User: My target is an effector protein from a fungus classed as Agaricomycetes incertae sedis, possibly just one domain of it.

Target: MFSLTSSQAKSEMPPKSKSNPQELVKAFVNIAPAATYTFDGDRDSDSAQLCRRERGKPEQCIQVSMQAKKLFETMQNMGYFCQLPFDPSQTHMECTRISK

Starting minibinder: QFNFFEKFKSEKEIKEYFEKFLNEQIERAKGLPKKKSEEIIKDLNILLDEIKSKKEIKREEFLNAAIGKVGKGALIMIDYAFDQLEEEKKKQ

The two are predicted to dock like this:
């Protein structure tokens, strides 16, 4: 069956590298390293939303294929201090660049 | 001032960390409007009392007690703390 070469038979590509979500986060943050970043996601979800807040600009967000707890770790590993909003009932995390 | 660069070596260390965390959240909540403040402080104290009543607390016990008392960000921190403990135990 020469339709073996069909895209359906060859659409079983290797899964994306696990490093792609971390590279996506790095690229997103590097656009504006001084901005405030927020993220939210359910504990049991394999994806989270990361948003950039810049004064005077609309909020921009990306969806990242990683759990929120992994995103929490990733942001801190890149030198961001992540903390809860002042209001304990708010659901998101706020991350800012550590000065020094 | 809660920096998650510390490694947890035991469930007791996680419990002690979050006791301090909850006390700080209670202090922050006092700065909110009275009605909102009272409800949040009540919920935080219920959680704080529950974890203080135990010598150590396991992941599912803590998460179950915390749901409905704290926001998603705090739940993420709790879950992450136990992940760090498990990772630390694997290195032994």
């Amino acid at each position: 069956m020469f339709s073996l070469t069909s895209s359906q038979a060859k659409s079983e590509m290797p899964p994306k590298s696990k490093s792609n979500p971390q590279e996506l986060v790095k690229a997103f943050v590097n656009i504006a390293p001084a901005a405030t970043y927020t993220f939210d996601g359910d504990r049991d979800s394999d994806s989270a939303q990361l948003c950039r807040r810049e004064r005077g600009k609309p909020e921009q967000c990306i969806q990242v294929s990683m759990q929120a707890k992994k995103l929490f770790e990733t942001m801190q590993n890149m030198g961001y201090f992540c903390q809860l909003p002042f209001d304990p009932s708010q659901t998101h995390m706020e991350c800012t660049r550590i000065s020094k | 001032q809660f920096n998650f660069f510390e490694k947890f070596k035991s469930e007791k260390e996680i419990k002690e960390y979050f006791e301090k965390f909850l006390n700080e959240q209670i202090e922050r909540a006092k700065g909110l409007p009275k009605k909102k403040s009272e409800e949040i402080i009540k919920d935080l104290n219920i959680l704080l009392d529950e974890i203080k009543s135990k010598k150590e607390i396991k992941r599912e016990e803590f998460l179950n007690a915390a749901i409905g008392k704290v926001g998603k960000g705090a739940l993420i921190m709790i879950d992450y703390a136990f992940d760090q403990l498990e990772e630390e135990k694997k290195k032994q």

Where does the binder sit?

Reply: On a site combining a target helix bearing K69, F72 and E73, a charged loop with D42 and R43, and a loop from L84 to T91. The binder's fourth helix spans all three, while its first helix meets the last of these. All structures and binding outcomes here are computed predictions, not measurements.

User: Binder F4 has no steady contact, and R59 lies near the like-charged target K69. If F4→V + R59→M were the only difference, would binding stay the same?

Reply: Yes, it is predicted to stay about level, so the start remains the working design. Neither new residue holds a contact. Binder M77 loses target F72 and M93, which may offset any relief from charge repulsion.

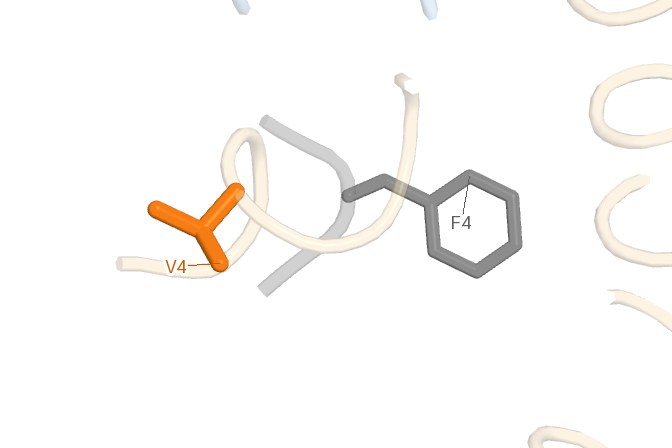
F4→V, with the old binder overlaid on the new pose and no target residue within drawing range; close-ups show old side chains gray, new ones orange and target residues blue. Here and below, any dashes link polar atoms that lie close in one sampled model; the description keeps to bonds found in a majority of the models.

User: Binder Q25 grazes target L84 and P88, and L63 rests on target R43. Assume Q25→R + L63→M. Is binding predicted to drop?

Reply: No, it is predicted to rise, and this becomes the working design. R25, in the first helix, lies against target L84 and P88 and hydrogen-bonds to the P85 backbone, while M63 keeps the R43 contact. Arginine's reach probably helps, though neither mutation is tested alone.

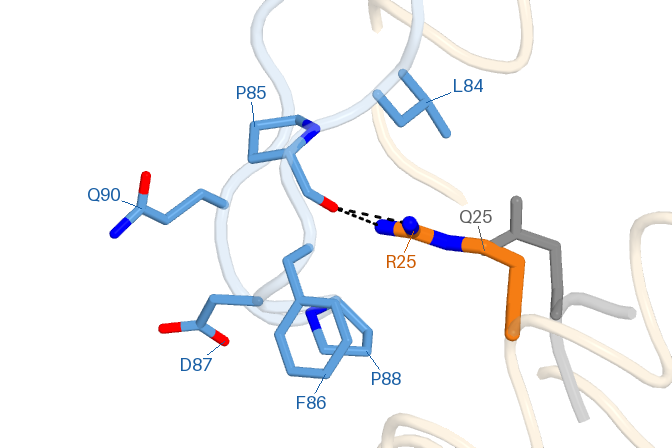
Q25→R beside target L84, P85 and P88.

User: In the fourth helix, D79 forms salt bridges with target R43 and K69, and D83 with K69. Does D79→V + D83→S tend to improve or spoil binding?

Reply: It is predicted to spoil it badly, and no reliable pose emerges. Removing both carboxylates likely leaves this positive patch without its partners.

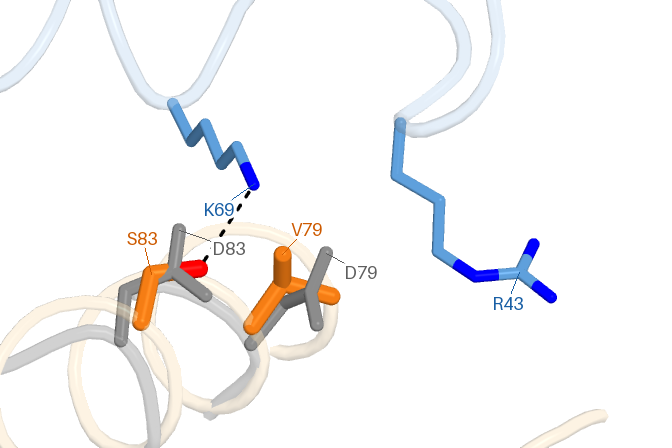
D79→V + D83→S beside target R43 and K69.

User: Binder R25 holds the target loop around P85, and G73 makes a backbone-to-backbone hydrogen bond with target T91. Suppose R25→Q + G73→D were present. Would this be a poorer binder?

Reply: Yes, a far poorer one in the prediction, with no trustworthy placement. The start docks with glutamine at 25, so suspicion falls on aspartate, which may force a charge into a space suited to glycine.

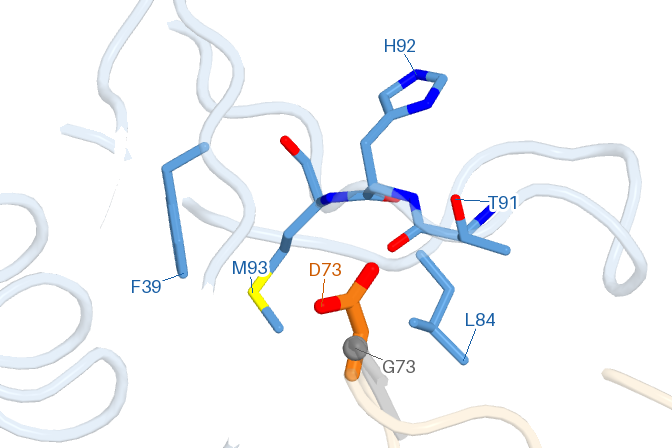
G73→D among target F39, L84, T91, H92 and M93.

User: Binder F4 now touches target F81 and bonds through its backbone to Q76. Binder F21 rests on target L84, which A74 only brushes. Is F4→L + F21→L + A74→M an upgrade or a downgrade?

Reply: A predicted upgrade, and the new working design. M74 settles against target L84, while L4 and L21 only skim Q76 and L84 respectively. Methionine may cover that hydrophobic residue better, but the credit cannot be divided.

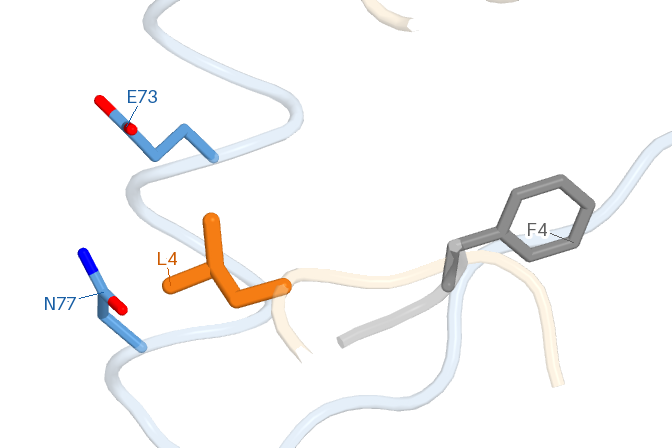
F4→L near target E73 and N77, with the old binder overlaid on the new pose.

User: Binder L4 skims target Q76, R25 grips the P85 loop, and Y80 lies on target F72 and E73. What is the expected effect of L4→Y + R25→K + Y80→T?

Reply: It is expected to diminish binding. Y4 gains target F72 and F81 through Q83, but K25 keeps only P88, and T80 only F72. Losing arginine's hydrogen bond and the ring at 80 plausibly outweighs the gain.

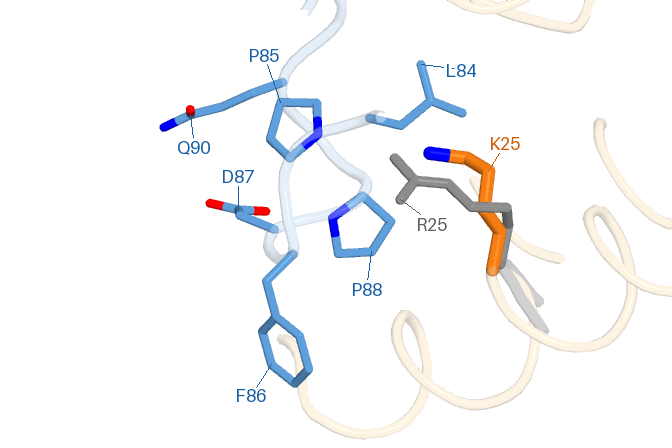
R25→K beside target L84, P85 and P88.

User: Binder N3 and G71 lightly touch target Q76 and T91 respectively. R28 lies on target F86 and P88, and D79 pairs with target R43 and K69. With N3→S + R28→I + G71→Y + D79→W, would binding remain the same?

Reply: No, it is predicted to fall sharply. S3 reaches target F81, Y71 meets P88, S89 and T91, and I28 keeps the old partners. W79 still touches R43 and K69 but cannot form salt bridges, suggesting that added packing does not replace charge pairing.

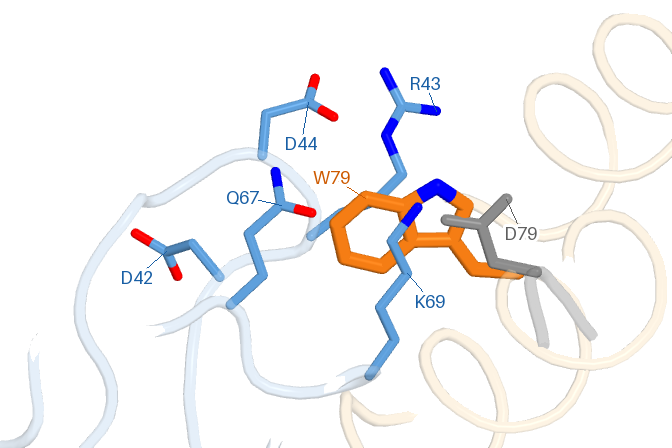
D79→W beside target R43 and K69.

User: Binder F2 and N3 make glancing contacts, with target F81 and C82 and with Q76 respectively. K72 touches target D40 and pairs with D42, and G73 bonds to target T91. Assuming F2→I + N3→L + K72→Q + G73→N, is binding predicted to drop?

Reply: Yes, it is predicted to drop. I2 meets target F81, and L3 holds nothing. Q72 bonds to the target backbone at R43, and N73 at G41 and T91. However, salt bridges to target D42 and R43 disappear, which may cost more than the new bonds return.

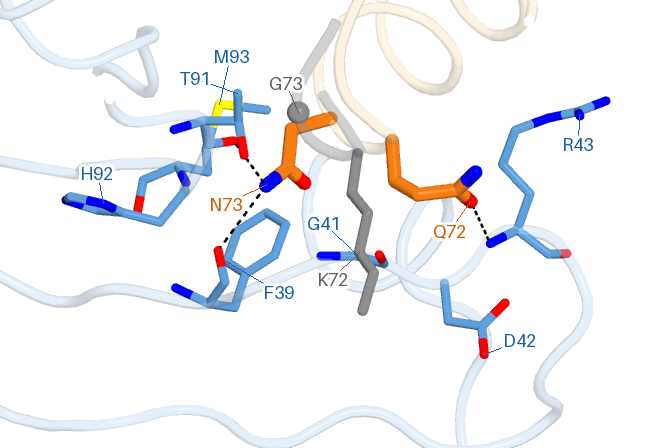
G73→N + K72→Q near target G41, D42, R43 and T91.

User: Binder R25 bonds to target P85, and I76 sits against target A68, K69 and F72. Does R25→L + I76→V tend to help or harm?

Reply: It harms predicted binding. L25 retains only target L84 and has no side-chain donor for the hydrogen bond, while the shorter V76 loses F72. Either loss could be responsible.

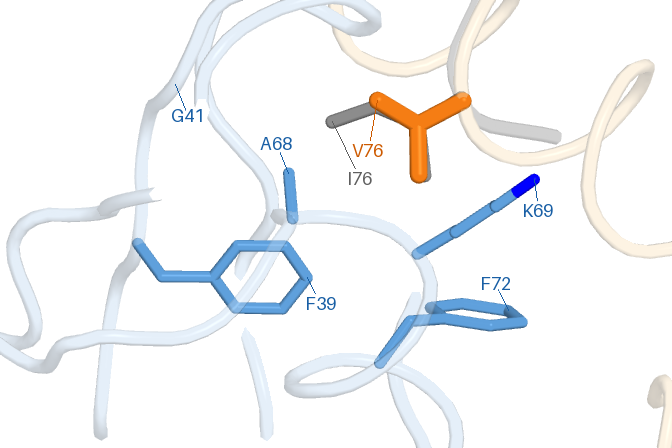
I76→V beside target A68, K69 and F72.

User: Binder R28 lies on target F86 and P88, while K7, D49 and F62 have no lasting contacts. Suppose K7→N + R28→K + D49→S + F62→V. Would the binder be poorer?

Reply: No, it is modelled as better and becomes the working design. K28 keeps the same partners, and the other three stay off the target. Elsewhere, binder N3 and L4 gain hydrogen bonds to target N77 and Q76, and M77 regains target F72. The mutated residues' own contacts do not explain the improvement.

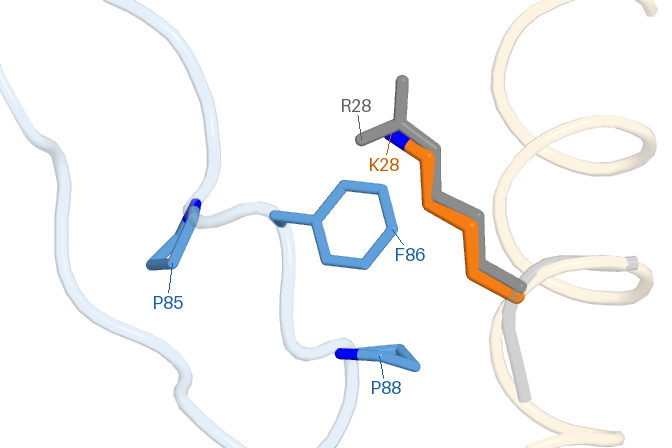
R28→K beside target P85, F86 and P88.

User: Binder F5 rests on target F72, A29 brushes target P88, and K72 and D83 pair with target D42 and K69 respectively. Is F5→G + A29→P + K72→Q + D83→N an upgrade or a downgrade?

Reply: A large predicted downgrade, without a dependable pose. This variant removes an aromatic ring and two paired charges and puts proline in the first helix; any of these could hurt.

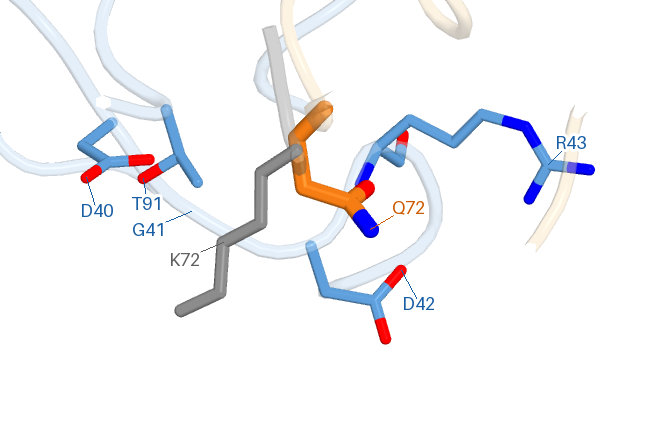
K72→Q near target D40, D42 and R43.

User: Binder L22, in the first helix, and N45 and S53, in the second, make no steady contacts. What should I expect from L22→I + N45→I + S53→N?

Reply: Essentially no effect on predicted binding, probably because the replacements also stay clear of the target. The working design is unchanged.

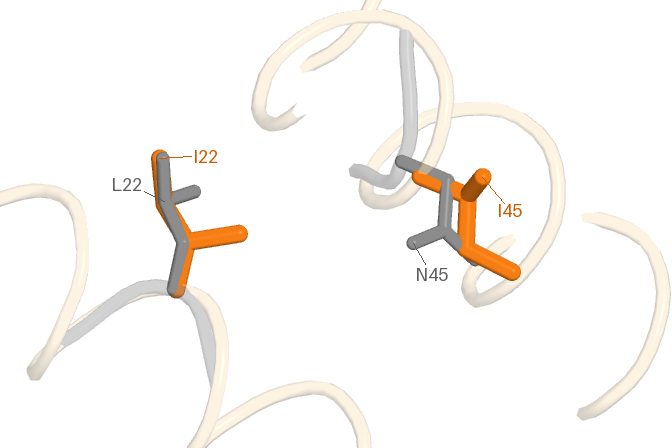
L22→I + N45→I, with no target residue near enough to draw.

User: Binder N3 touches target Q76 and bonds to N77, Y80 covers target F72 and E73, and D83 pairs with target K69. If N3→E + Y80→W + D83→E were the only difference, would binding hold steady?

Reply: No, it is predicted to decrease greatly. E3 loses contact, and binder L4 loses its bond to target Q76. W80 lies on target K69 and F72, and E83 preserves the salt bridge. A loosened N-terminal loop or the bulkier ring may be responsible.

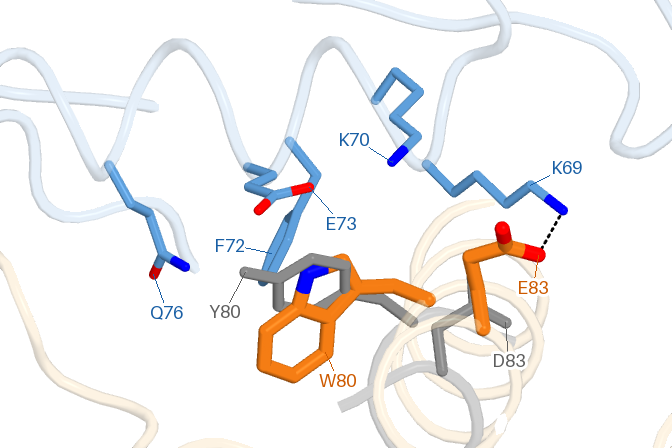
Y80→W + D83→E beside target K69, F72 and E73.

User: Binder F5 and I76 both touch target F72. Assume F5→H + I76→V. Is binding predicted to drop?

Reply: Yes, steeply. V76 keeps target A68, K69 and F72 this time, but H5 moves to Q76, and the hydrogen bonds from binder N3 and L4 vanish. The more polar histidine may unseat that loop, though valine could contribute.

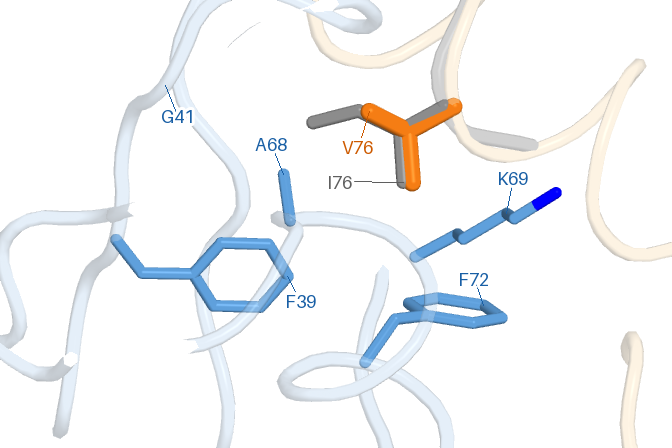
I76→V near target A68, K69 and F72.

User: Binder F2 now has no stable contact, and G73 bonds to the target T91 backbone. Does F2→K + G73→P tend to improve or spoil binding?

Reply: It spoils predicted binding severely. K2 stays free, while P73 presses on target L84, T91, H92 and M93 without the hydrogen bond. Proline has no backbone NH to donate, a likely cause.

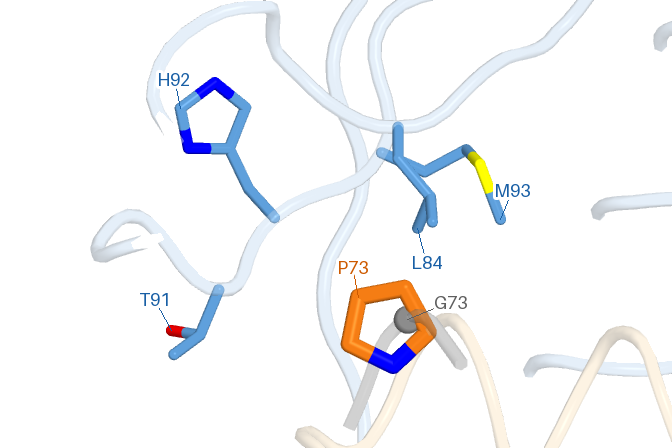
G73→P among target L84, T91, H92 and M93.

User: Binder F5 touches target F72, K72 pairs with target D42, and G73 bonds to target T91. Suppose F5→S + K72→N + G73→P. Would this variant bind more poorly?

Reply: Yes, far more poorly in the prediction. S5 loses contact, N72 trades the salt bridge for a bond to the target G41 backbone, and P73 merely touches target T91 through M93. All three losses may contribute.

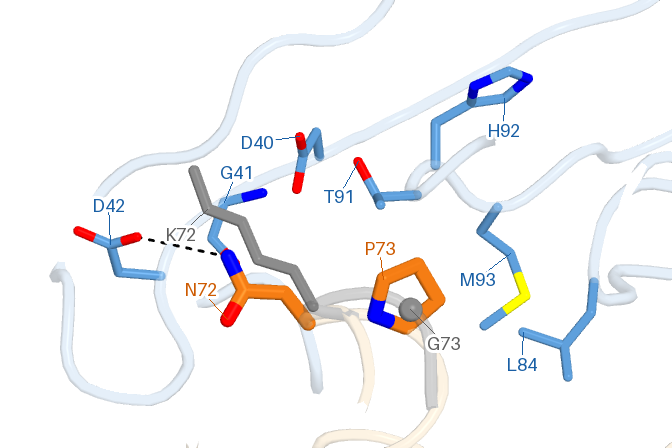
G73→P + K72→N near target G41, D42 and T91.

User: Binder E16, in the first helix, has no steady contact, and G73 has its bond to target T91. Is E16→D + G73→P an upgrade or a downgrade?

Reply: A large predicted downgrade. D16 stays off the target, and P73 again meets target L84 and T91 through M93 without the bond. Binder M74 also loses target L84. With such a mild companion mutation, proline is the probable cause.

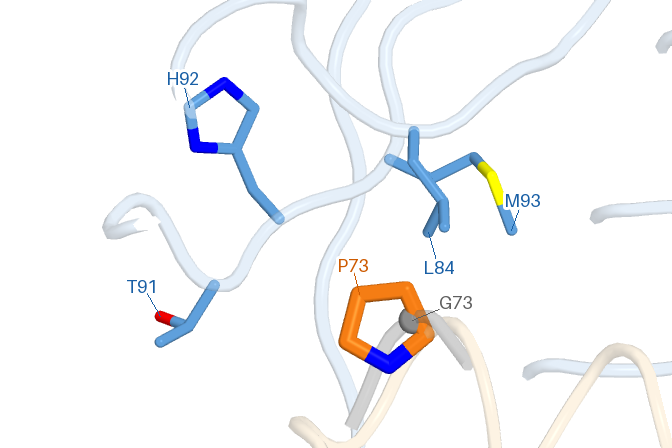
G73→P beside target L84, T91, H92 and M93.

User: Which design comes out best?

Reply: The one carrying Q25→R + L63→M, then F4→L + F21→L + A74→M, then K7→N + R28→K + D49→S + F62→V. It is predicted to bind far better than the start, with a confidently modelled interface.

Final design: QFNLFENFKSEKEIKEYFEKLLNERIEKAKGLPKKKSEEIIKDLNILLSEIKSKKEIKREEVMNAAIGKVGKGMLIMIDYAFDQLEEEKKKQ

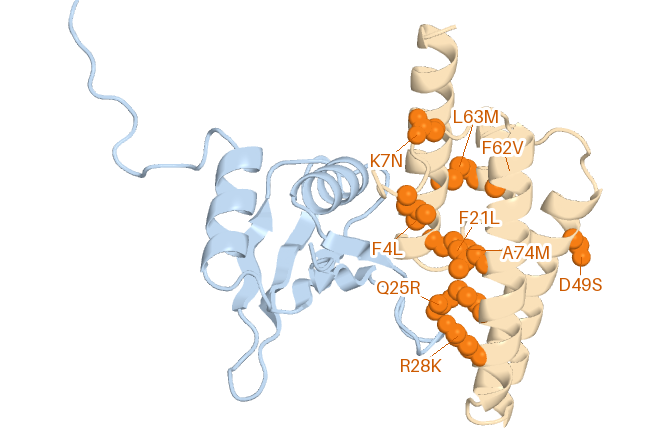
The final complex, with the target pale blue, the binder pale orange and side chains that differ from the start as orange spheres.

User: What does this target want from a binder?

Reply: The predictions favor a fourth helix that matches the target's charges: aspartates at 79 and 83 for the patch formed by target R43 and K69, and lysine at 72 for target D42. They favor glycine at 73, bonded to the target T91 backbone, and substantial hydrophobic or aromatic side chains, M74, I76, M77 and Y80, over the surface around target F72 and L84.

On the flanks, they favor arginine at 25 to reach the target P85 backbone, a long side chain at 28 over target F86 and P88, and binder N3, L4 and F5 against target N77, Q76 and F72.

They disfavor neutralizing the paired charges, replacing G73, especially with proline, making position 5 polar, or shrinking 76 and 80. Extra contacts do not appear to repay lost salt bridges or backbone bonds. Because every variant combines mutations, these preferences for single positions remain inferences.